The surface covered by this antibody Fv is built from helices, strands and loops of an MJ0042 family finger-like domain-containing protein from Variovorax.

Target: MALEKMLEVLRERLDVEKARDSQKAVWQAFWNEAQKESGKPIPCPFCFVHTNQVNRIIPLPNEGKVARGRCEVCRNEYRWPDADA

Starting Fv: VH: EVKLDETGGGLVQPGRPMKLSCVASGFTFSDYFMNWVRQSPEKGLEWVAQIEPKKDGGETYYSDSVKGRFTISRDDSKSSVYLQMNNLRAEDMGIYYCTSDKNVPEYWGQGTLVTVSA VL: DVVMTQTPLSLPVSLGDQASISCRSSQSFNGNKTIGILHWYLQKPGQSPKLLIYKISNRASGVPDRFSGSGSGTDFTLKISRVEAEDLGVYFCSQMYGHLITFGGGTKLEIK

Modelled complex:
Amino acid sequence: MALEKMLEVLRERLDVEKARDSQKAVWQAFWNEAQKESGKPIPCPFCFVHTNQVNRIIPLPNEGKVARGRCEVCRNEYRWPDADA
Amino acid sequence: EVKLDETGGGLVQPGRPMKLSCVASGFTFSDYFMNWVRQSPEKGLEWVAQIEPKKDGGETYYSDSVKGRFTISRDDSKSSVYLQMNNLRAEDMGIYYCTSDKNVPEYWGQGTLVTVSA
Amino acid sequence: DVVMTQTPLSLPVSLGDQASISCRSSQSFNGNKTIGILHWYLQKPGQSPKLLIYKISNRASGVPDRFSGSGSGTDFTLKISRVEAEDLGVYFCSQMYGHLITFGGGTKLEIK
Repeated sequence: MALEKMLEVLRERLDVEKARDSQKAVWQAFWNEAQKESGKPIPCPFCFVHTNQVNRIIPLPNEGKVARGRCEVCRNEYRWPDADA
Repeated sequence: EVKLDETGGGLVQPGRPMKLSCVASGFTFSDYFMNWVRQSPEKGLEWVAQIEPKKDGGETYYSDSVKGRFTISRDDSKSSVYLQMNNLRAEDMGIYYCTSDKNVPEYWGQGTLVTVSA
Repeated sequence: DVVMTQTPLSLPVSLGDQASISCRSSQSFNGNKTIGILHWYLQKPGQSPKLLIYKISNRASGVPDRFSGSGSGTDFTLKISRVEAEDLGVYFCSQMYGHLITFGGGTKLEIK
């Protein structure tokens, strides 16, 4: 399951964008909701920090064993290892 | 060096078609979104159409002002993007730029002038 | 519909002055209250637009550090700490929401 690696990458992006602790906590809550309910968005960390919006990361086709997702608004691409590939 | 070179502009009568071409070099063309953006004195800069990389699905998008009349396409083997413009109107007049866009429209060509006149 | 409003429309300066250009978004994409991502372009006379600042505050390659972008929500600012002759031209802000791209009307930076 690559979800732990995805979370790691997205949390690191919150740090790169200098998210406040309160922003990280709220972002994490939206991540947790997305794990519980099909159809809930996995939130883009860049958009969350800079626009205060919950914008969906859309999966892209893998490149080999590298999973890819792209924010539907800012189009930042996030990449993480996909051990199942 | 990145280069984008638009061609195909010129004078056209209202209701007639025209096809624009843009040839790119200096980057991996197949990795980029491509856009057409036009500029006129009346409306300024106006986004027209976008096409995704084929590997990302190849979807196309159009501004409301051109939907149903314009078609964007790409040929990755020729590093080229095209804009087929049908049923041209006076409001379509302007300089048309192609732009290469991996994350943001970063590189722009010099533009090609489209004049729509009776 | 998203409307991008730039102020001022014209900004006369002396070389060496600081310049500040504002861009405001109406927050509406397709009838929804949403916020896109802001970029800045410079169009010098007789040239196509060139990317200056992307994603609010990141300088494009080759852009001097006297240019800085800032802002959040609907209000964004481009600052030039010391205007040089090569900086003259028309500055456009642009908001990008996925494939939906809109441009401001431009601010002309010109010599007093």

Structures and binding changes here are computed predictions, not laboratory measurements. Binder residues are marked VH or VL and numbered sequentially along each chain; unmarked residues belong to the target. Each variant is built from and compared with the reference, the best design so far.

## Variant 1

Q: VH D56 in CDR-H2 packs on L60 and forms salt bridges with R68 and R70. VH D101 in CDR-H3 pairs with R75. How does VH D56N/D101Y fare?

A: It is strongly disfavored by the calculation, with no reliable pose. Removing both negative charges probably leaves these arginines poorly compensated.

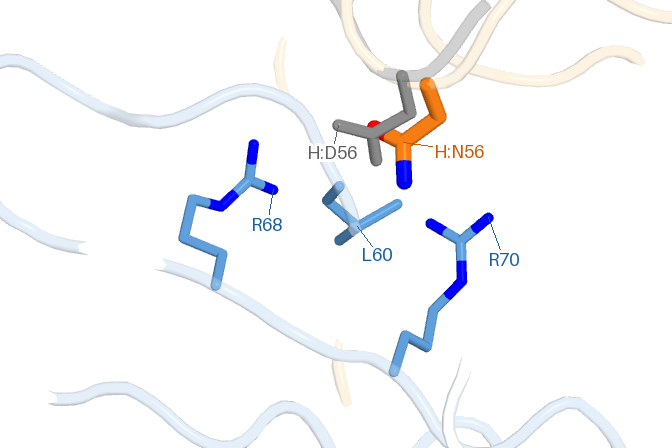
VH D56N near L60, R68 and R70, overlaid on the earlier pose, with the old side chain gray, the new one orange and target residues blue. The close-ups each come from a single predicted structure, whose polar contacts are dashed; some don't hold up in repeat predictions, and the text doesn't count them.

## Variant 2

Q: VH N103 only grazes C74, R75 and N76. What happens with VH D56W/N103Q?

A: Predicted affinity is lower, and the pose is uncertain. Tryptophan may be too bulky, and it lacks aspartate's charge.

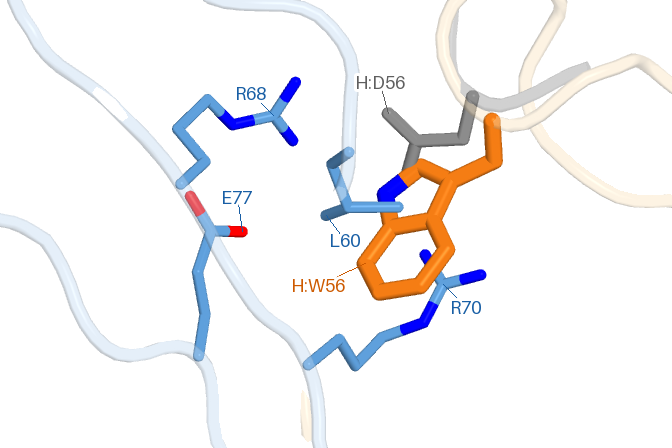
VH D56W near L60, R68 and R70, overlaid on the earlier pose.

## Variant 3

Q: VL Y97 in CDR-L3 rests on V73. What about VH D56E/VL Y97R?

A: This is a poorer predicted binder, without a dependable pose. Glutamate keeps the charge but may reach too far, or arginine may suit the nonpolar V73 badly.

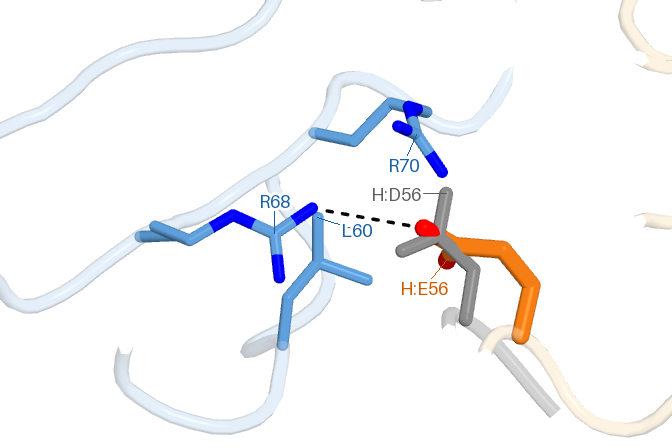
VH D56E with L60, R68 and R70.

## Variant 4

Q: VL I56 brushes H50, and VL G98 makes a backbone-to-backbone hydrogen bond with V73. What does VL I56L/G98N do?

A: The prediction is essentially unchanged. VL L56 packs on H50, VL N98 meets E72 and keeps the backbone bond, and VH N103 packs on R75. The added contacts bring no evident gain.

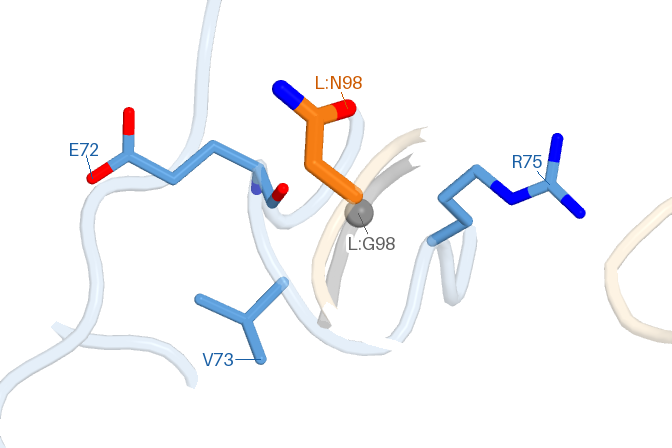
VL G98N with E72, V73 and R75.

## Variant 5

Q: How does VH D56Q/VL G98L, at the arginine pair and the V73 backbone bond, compare?

A: It comes out far behind in the prediction and cannot be placed reliably. Losing the aspartate is again a plausible cause, though leucine may contribute.

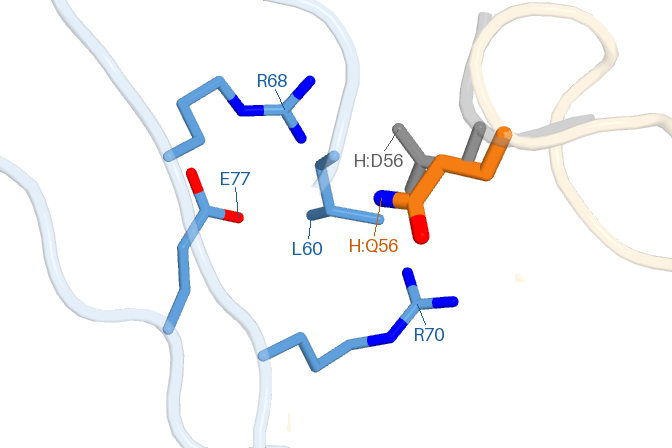
VH D56Q near L60, R68 and R70, overlaid on the earlier pose.

## Variant 6

Q: VH F33 in CDR-H1 lies against R70 and R75. What follows from VH F33L/VL G98E?

A: Predicted affinity is much lower, with the pose unresolved. Leucine lacks the aromatic face that suits arginines, and glutamate might repel E72; either could be responsible.

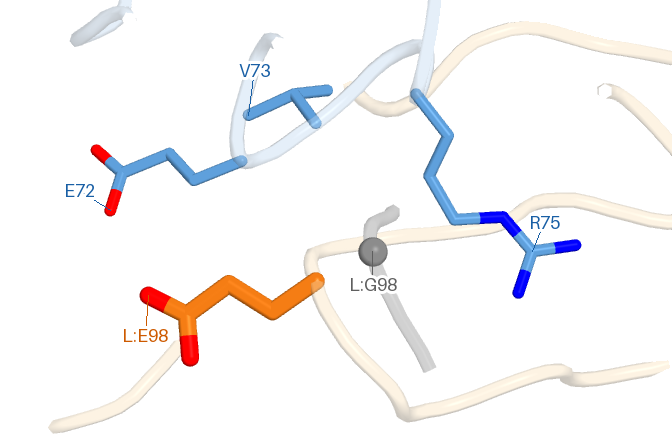
VL G98E with E72, V73 and R75.

## Variant 7

Q: VH K55 forms a salt bridge with E63 but sits near the like-charged R68. VL M96 packs on R75. How does VH K55S/VL M96L do?

A: It is inferior by the score, and its placement is doubtful. Serine cannot form the salt bridge, which may outweigh any relief of repulsion.

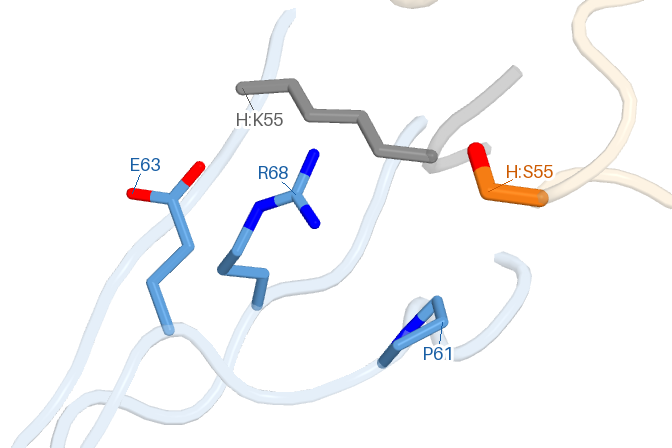
VH K55S with P61, E63 and R68.

## Variant 8

Q: VH K102 skims R75, while VL I35 in CDR-L1 packs on T51 and Q53. What is the effect of VH K102H/VL I35L?

A: It comes out level in the prediction. VH H102 has no stable contact. VL L35 keeps the packing and adds a backbone hydrogen bond to Q53, and VL G98 bonds to the E72 backbone. The similarly sized leucine seems tolerated.

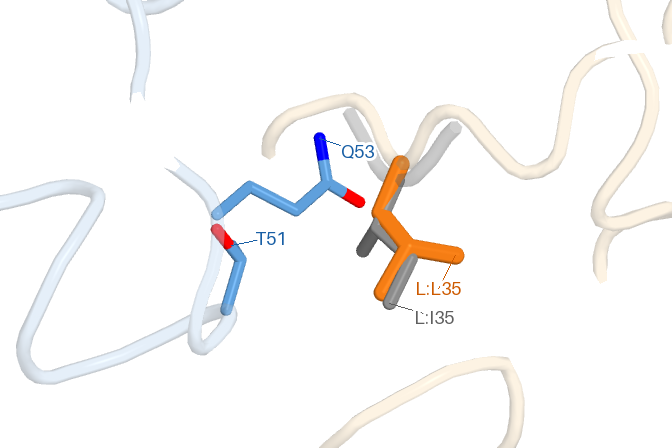
VL I35L with T51 and Q53.

## Variant 9

Q: VH E52 forms a salt bridge with R70, and VL I56 lightly touches H50. How does VH E52D/VL I56M fare?

A: The calculation favors it, and it becomes the reference. VH D52 has no lasting target contact, VL M56 grazes H50 and T51, and VL M96 now packs on C74. With a salt bridge gone, these contacts do not readily explain the gain.

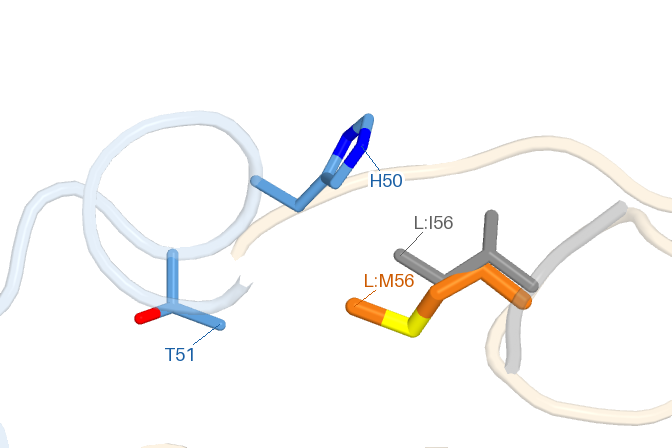
VL I56M with H50 and T51.

## Variant 10

Q: What does VH K55I/VL G98M do, at the E63 salt bridge and the V73 backbone bond?

A: Predicted affinity is lower. VH I55 only packs on E63. VL M98 keeps its bond, packs on E72 and V73 and adds a backbone bond to R75, while VL M96 leaves C74. Extra packing apparently cannot replace the charge pair.

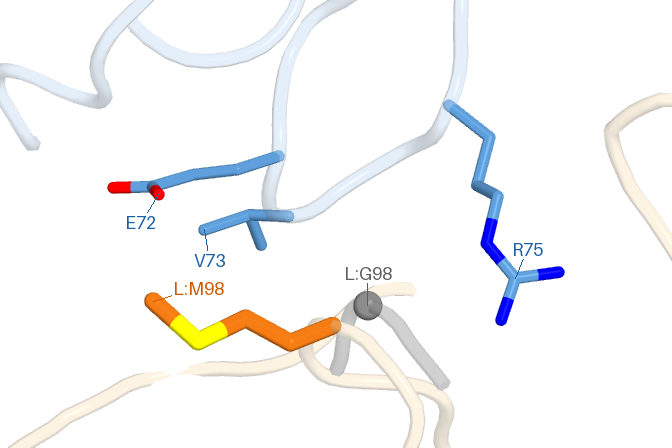
VL G98M with E72, V73 and R75.

## Variant 11

Q: VH N103 now has a backbone hydrogen bond to R75, and VL T34 makes no regular contact. What about VH N103G/VL T34K?

A: This is a better predicted binder, so both substitutions carry forward. VH G103 just brushes C74 and R75, VL K34 grazes Q53, and VL G98 gains a backbone bond to R75. Glycine may give R75 room to settle, but its share is not isolated.

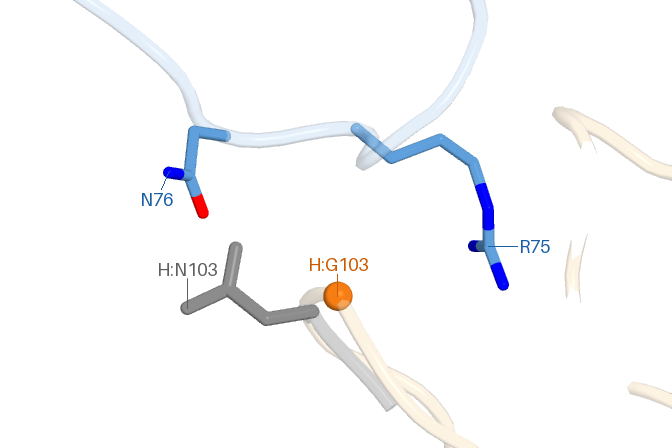
VH N103G with R75 and N76.

## Variant 12

Q: VH E106 has no steady contact, and VL M96 packs on C74. How does VH E106K/VL M96S compare?

A: The score hardly distinguishes it from the reference. VH K106 stays free and VL S96 grazes V73. The VH D101 salt bridge and the VL G98 bonds to E72 and R75 disappear, while VH Q50 gains a hydrogen bond to R75, perhaps compensating.

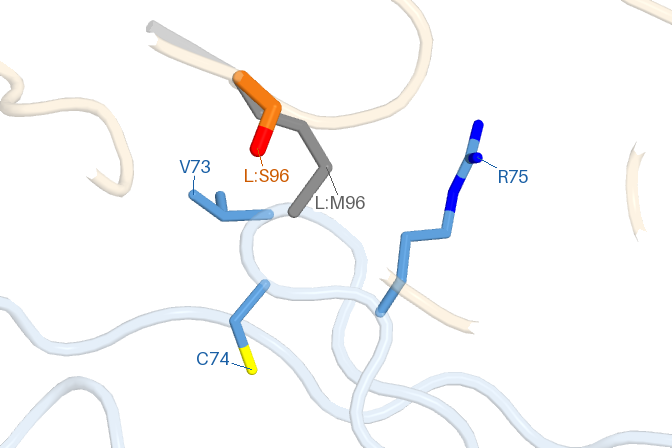
VL M96S with V73, C74 and R75.

## Variant 13

Q: What happens with VH D101Y/VL I35L, replacing the partner of R75 and the residue on T51 and Q53?

A: It is markedly inferior by the score. VH Y101 packs on R75 and bonds to the C74 backbone, which VL K55 no longer does. VL L35 contacts Q53 but not T51. Since that leucine was tolerated in variant 8, tyrosine is the likelier cause, perhaps through bulk as well as lost charge.

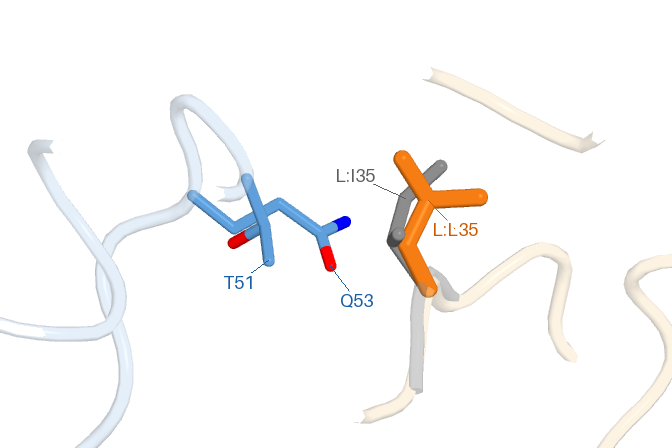
VL I35L with T51 and Q53.

## Variant 14

Q: VH K55 pairs with E63 but lies near R68 and R79, and VL Y97 covers V73. How does VH K55E/VL Y97H do?

A: It falls behind in the prediction. VH E55 merely skims P61 and R68, while VL H97 still packs on V73. As with serine and isoleucine, the missing E63 salt bridge is a plausible reason.

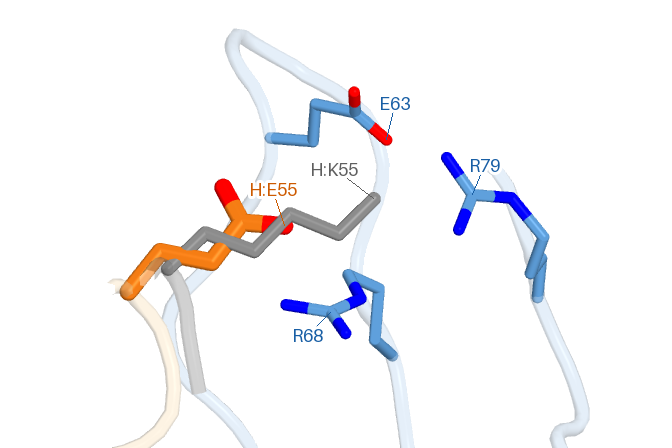
VH K55E with E63, R68 and R79.

## Variant 15

Q: VH P105 lightly touches R75, as VL M56 does H50 and T51. What follows from VH P105A/VL M56S?

A: It is a much poorer predicted binder. Neither new residue holds a contact, and the bonds from VL K55 to C74 and VL G98 to E72 vanish. Proline may brace CDR-H3, or the H50 patch may need a larger nonpolar neighbor.

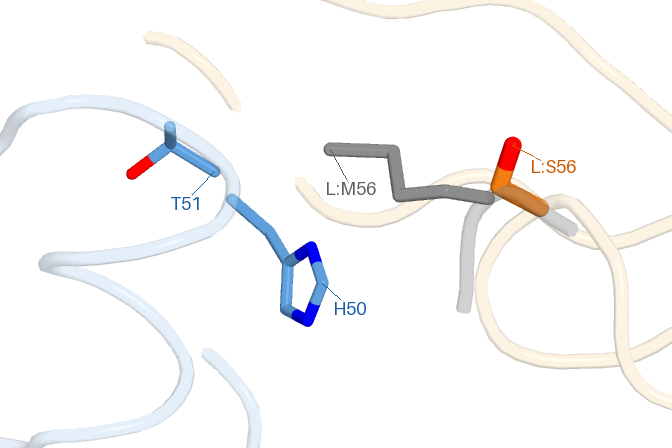
VL M56S with H50 and T51.

## Variant 16

Q: VL I37 packs on C74, and VL N58 in CDR-L2 has no stable contact. How does VL I37V/N58F fare?

A: Predicted affinity is higher, making this the reference. VL V37 stays on C74 and VL F58 packs on F46. VL K55 gains packing on C74 and VL M96 on R75, though VL I35 leaves T51 and VL G98 loses its E72 bond. The aromatic pairing may help, as may the smaller valine.

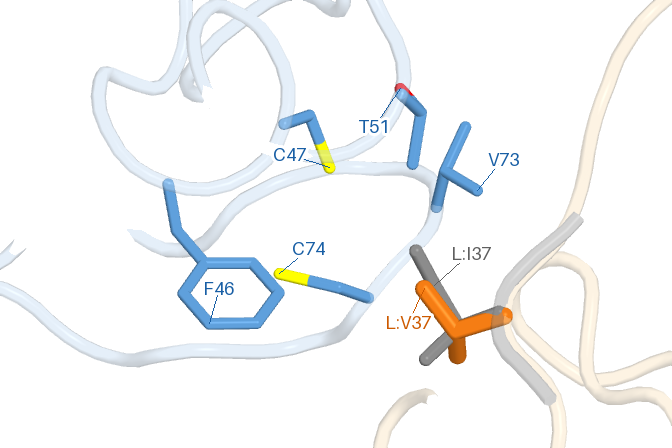
VL I37V with F46, T51 and C74.

## Variant 17

Q: VL K55 packs on F46 and C74 and hydrogen-bonds to N76 and the C74 backbone. VL Y97 sits on V73. What about VL K55G/Y97W?

A: The calculation heavily disfavors it and yields no trustworthy pose. Glycine cannot supply lysine's packing or side-chain bonds, and tryptophan may crowd V73.

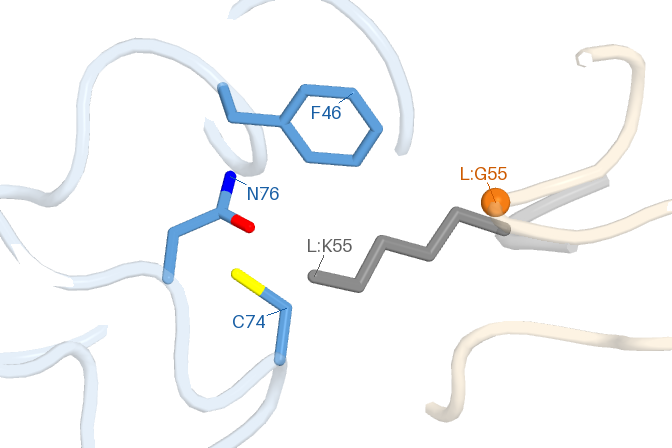
VL K55G near F46, C74 and N76, overlaid on the earlier pose.

## Variant 18

Q: VH D101 pairs with R75, and VL F58 lies on F46. What does VH D101Y/VL F58L do?

A: It lands far behind in the prediction. VH Y101 again packs on R75 and bonds to the C74 backbone, while VL M96 and VL G98 lose their R75 contacts. VL L58 only grazes F46. Tyrosine probably disturbs the arrangement around R75, and the lost aromatic packing may add to the cost.

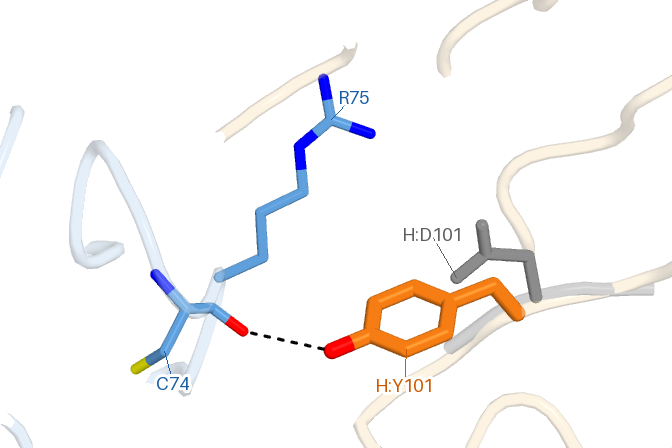
VH D101Y with C74 and R75.

## The resulting design

Variant 16 is the best overall, carrying VH E52D/N103G and VL T34K/I37V/I56M/N58F. Its predicted affinity is far higher than the starting design's, and its modelled interface is confident.

Final Fv: VH: EVKLDETGGGLVQPGRPMKLSCVASGFTFSDYFMNWVRQSPEKGLEWVAQIDPKKDGGETYYSDSVKGRFTISRDDSKSSVYLQMNNLRAEDMGIYYCTSDKGVPEYWGQGTLVTVSA VL: DVVMTQTPLSLPVSLGDQASISCRSSQSFNGNKKIGVLHWYLQKPGQSPKLLIYKMSFRASGVPDRFSGSGSGTDFTLKISRVEAEDLGVYFCSQMYGHLITFGGGTKLEIK

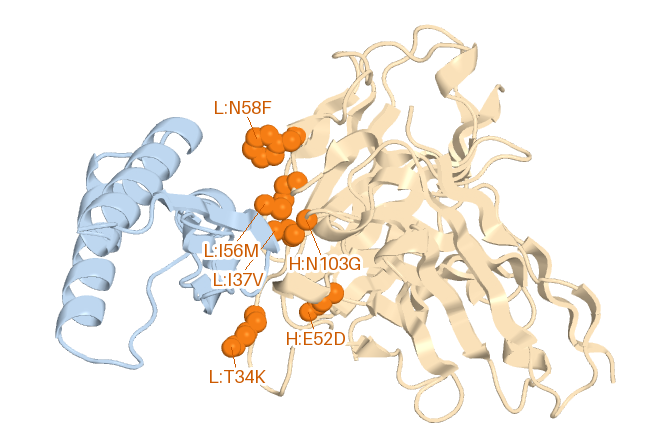
The final complex, with the target pale blue, the binder pale orange and side chains that differ from the start as orange spheres.

## What the target wants

Because substitutions came in pairs, each position's role is inferred. The predictions favor charge matching in VH: short acidic side chains at VH 56 for R68 and R70 and at VH 101 for R75, and lysine at VH 55 for E63. An aromatic VH 33 lies against R70 and R75, and glycine at VH 103 fits the best design.

In VL, they favor lysine at 55 for F46, C74 and N76, and nonpolar packing from VL V37 on C74, VL M56 on H50, VL F58 on F46 and VL Y97 on V73. VL 98 contributes a backbone bond to V73, for which glycine suffices.

The predictions argue against replacing VH D56, even with glutamate, removing either lysine at position 55, placing tyrosine at VH 101, or shrinking VH P105 and VL M56 together. Added contacts alone do not reliably raise predicted affinity.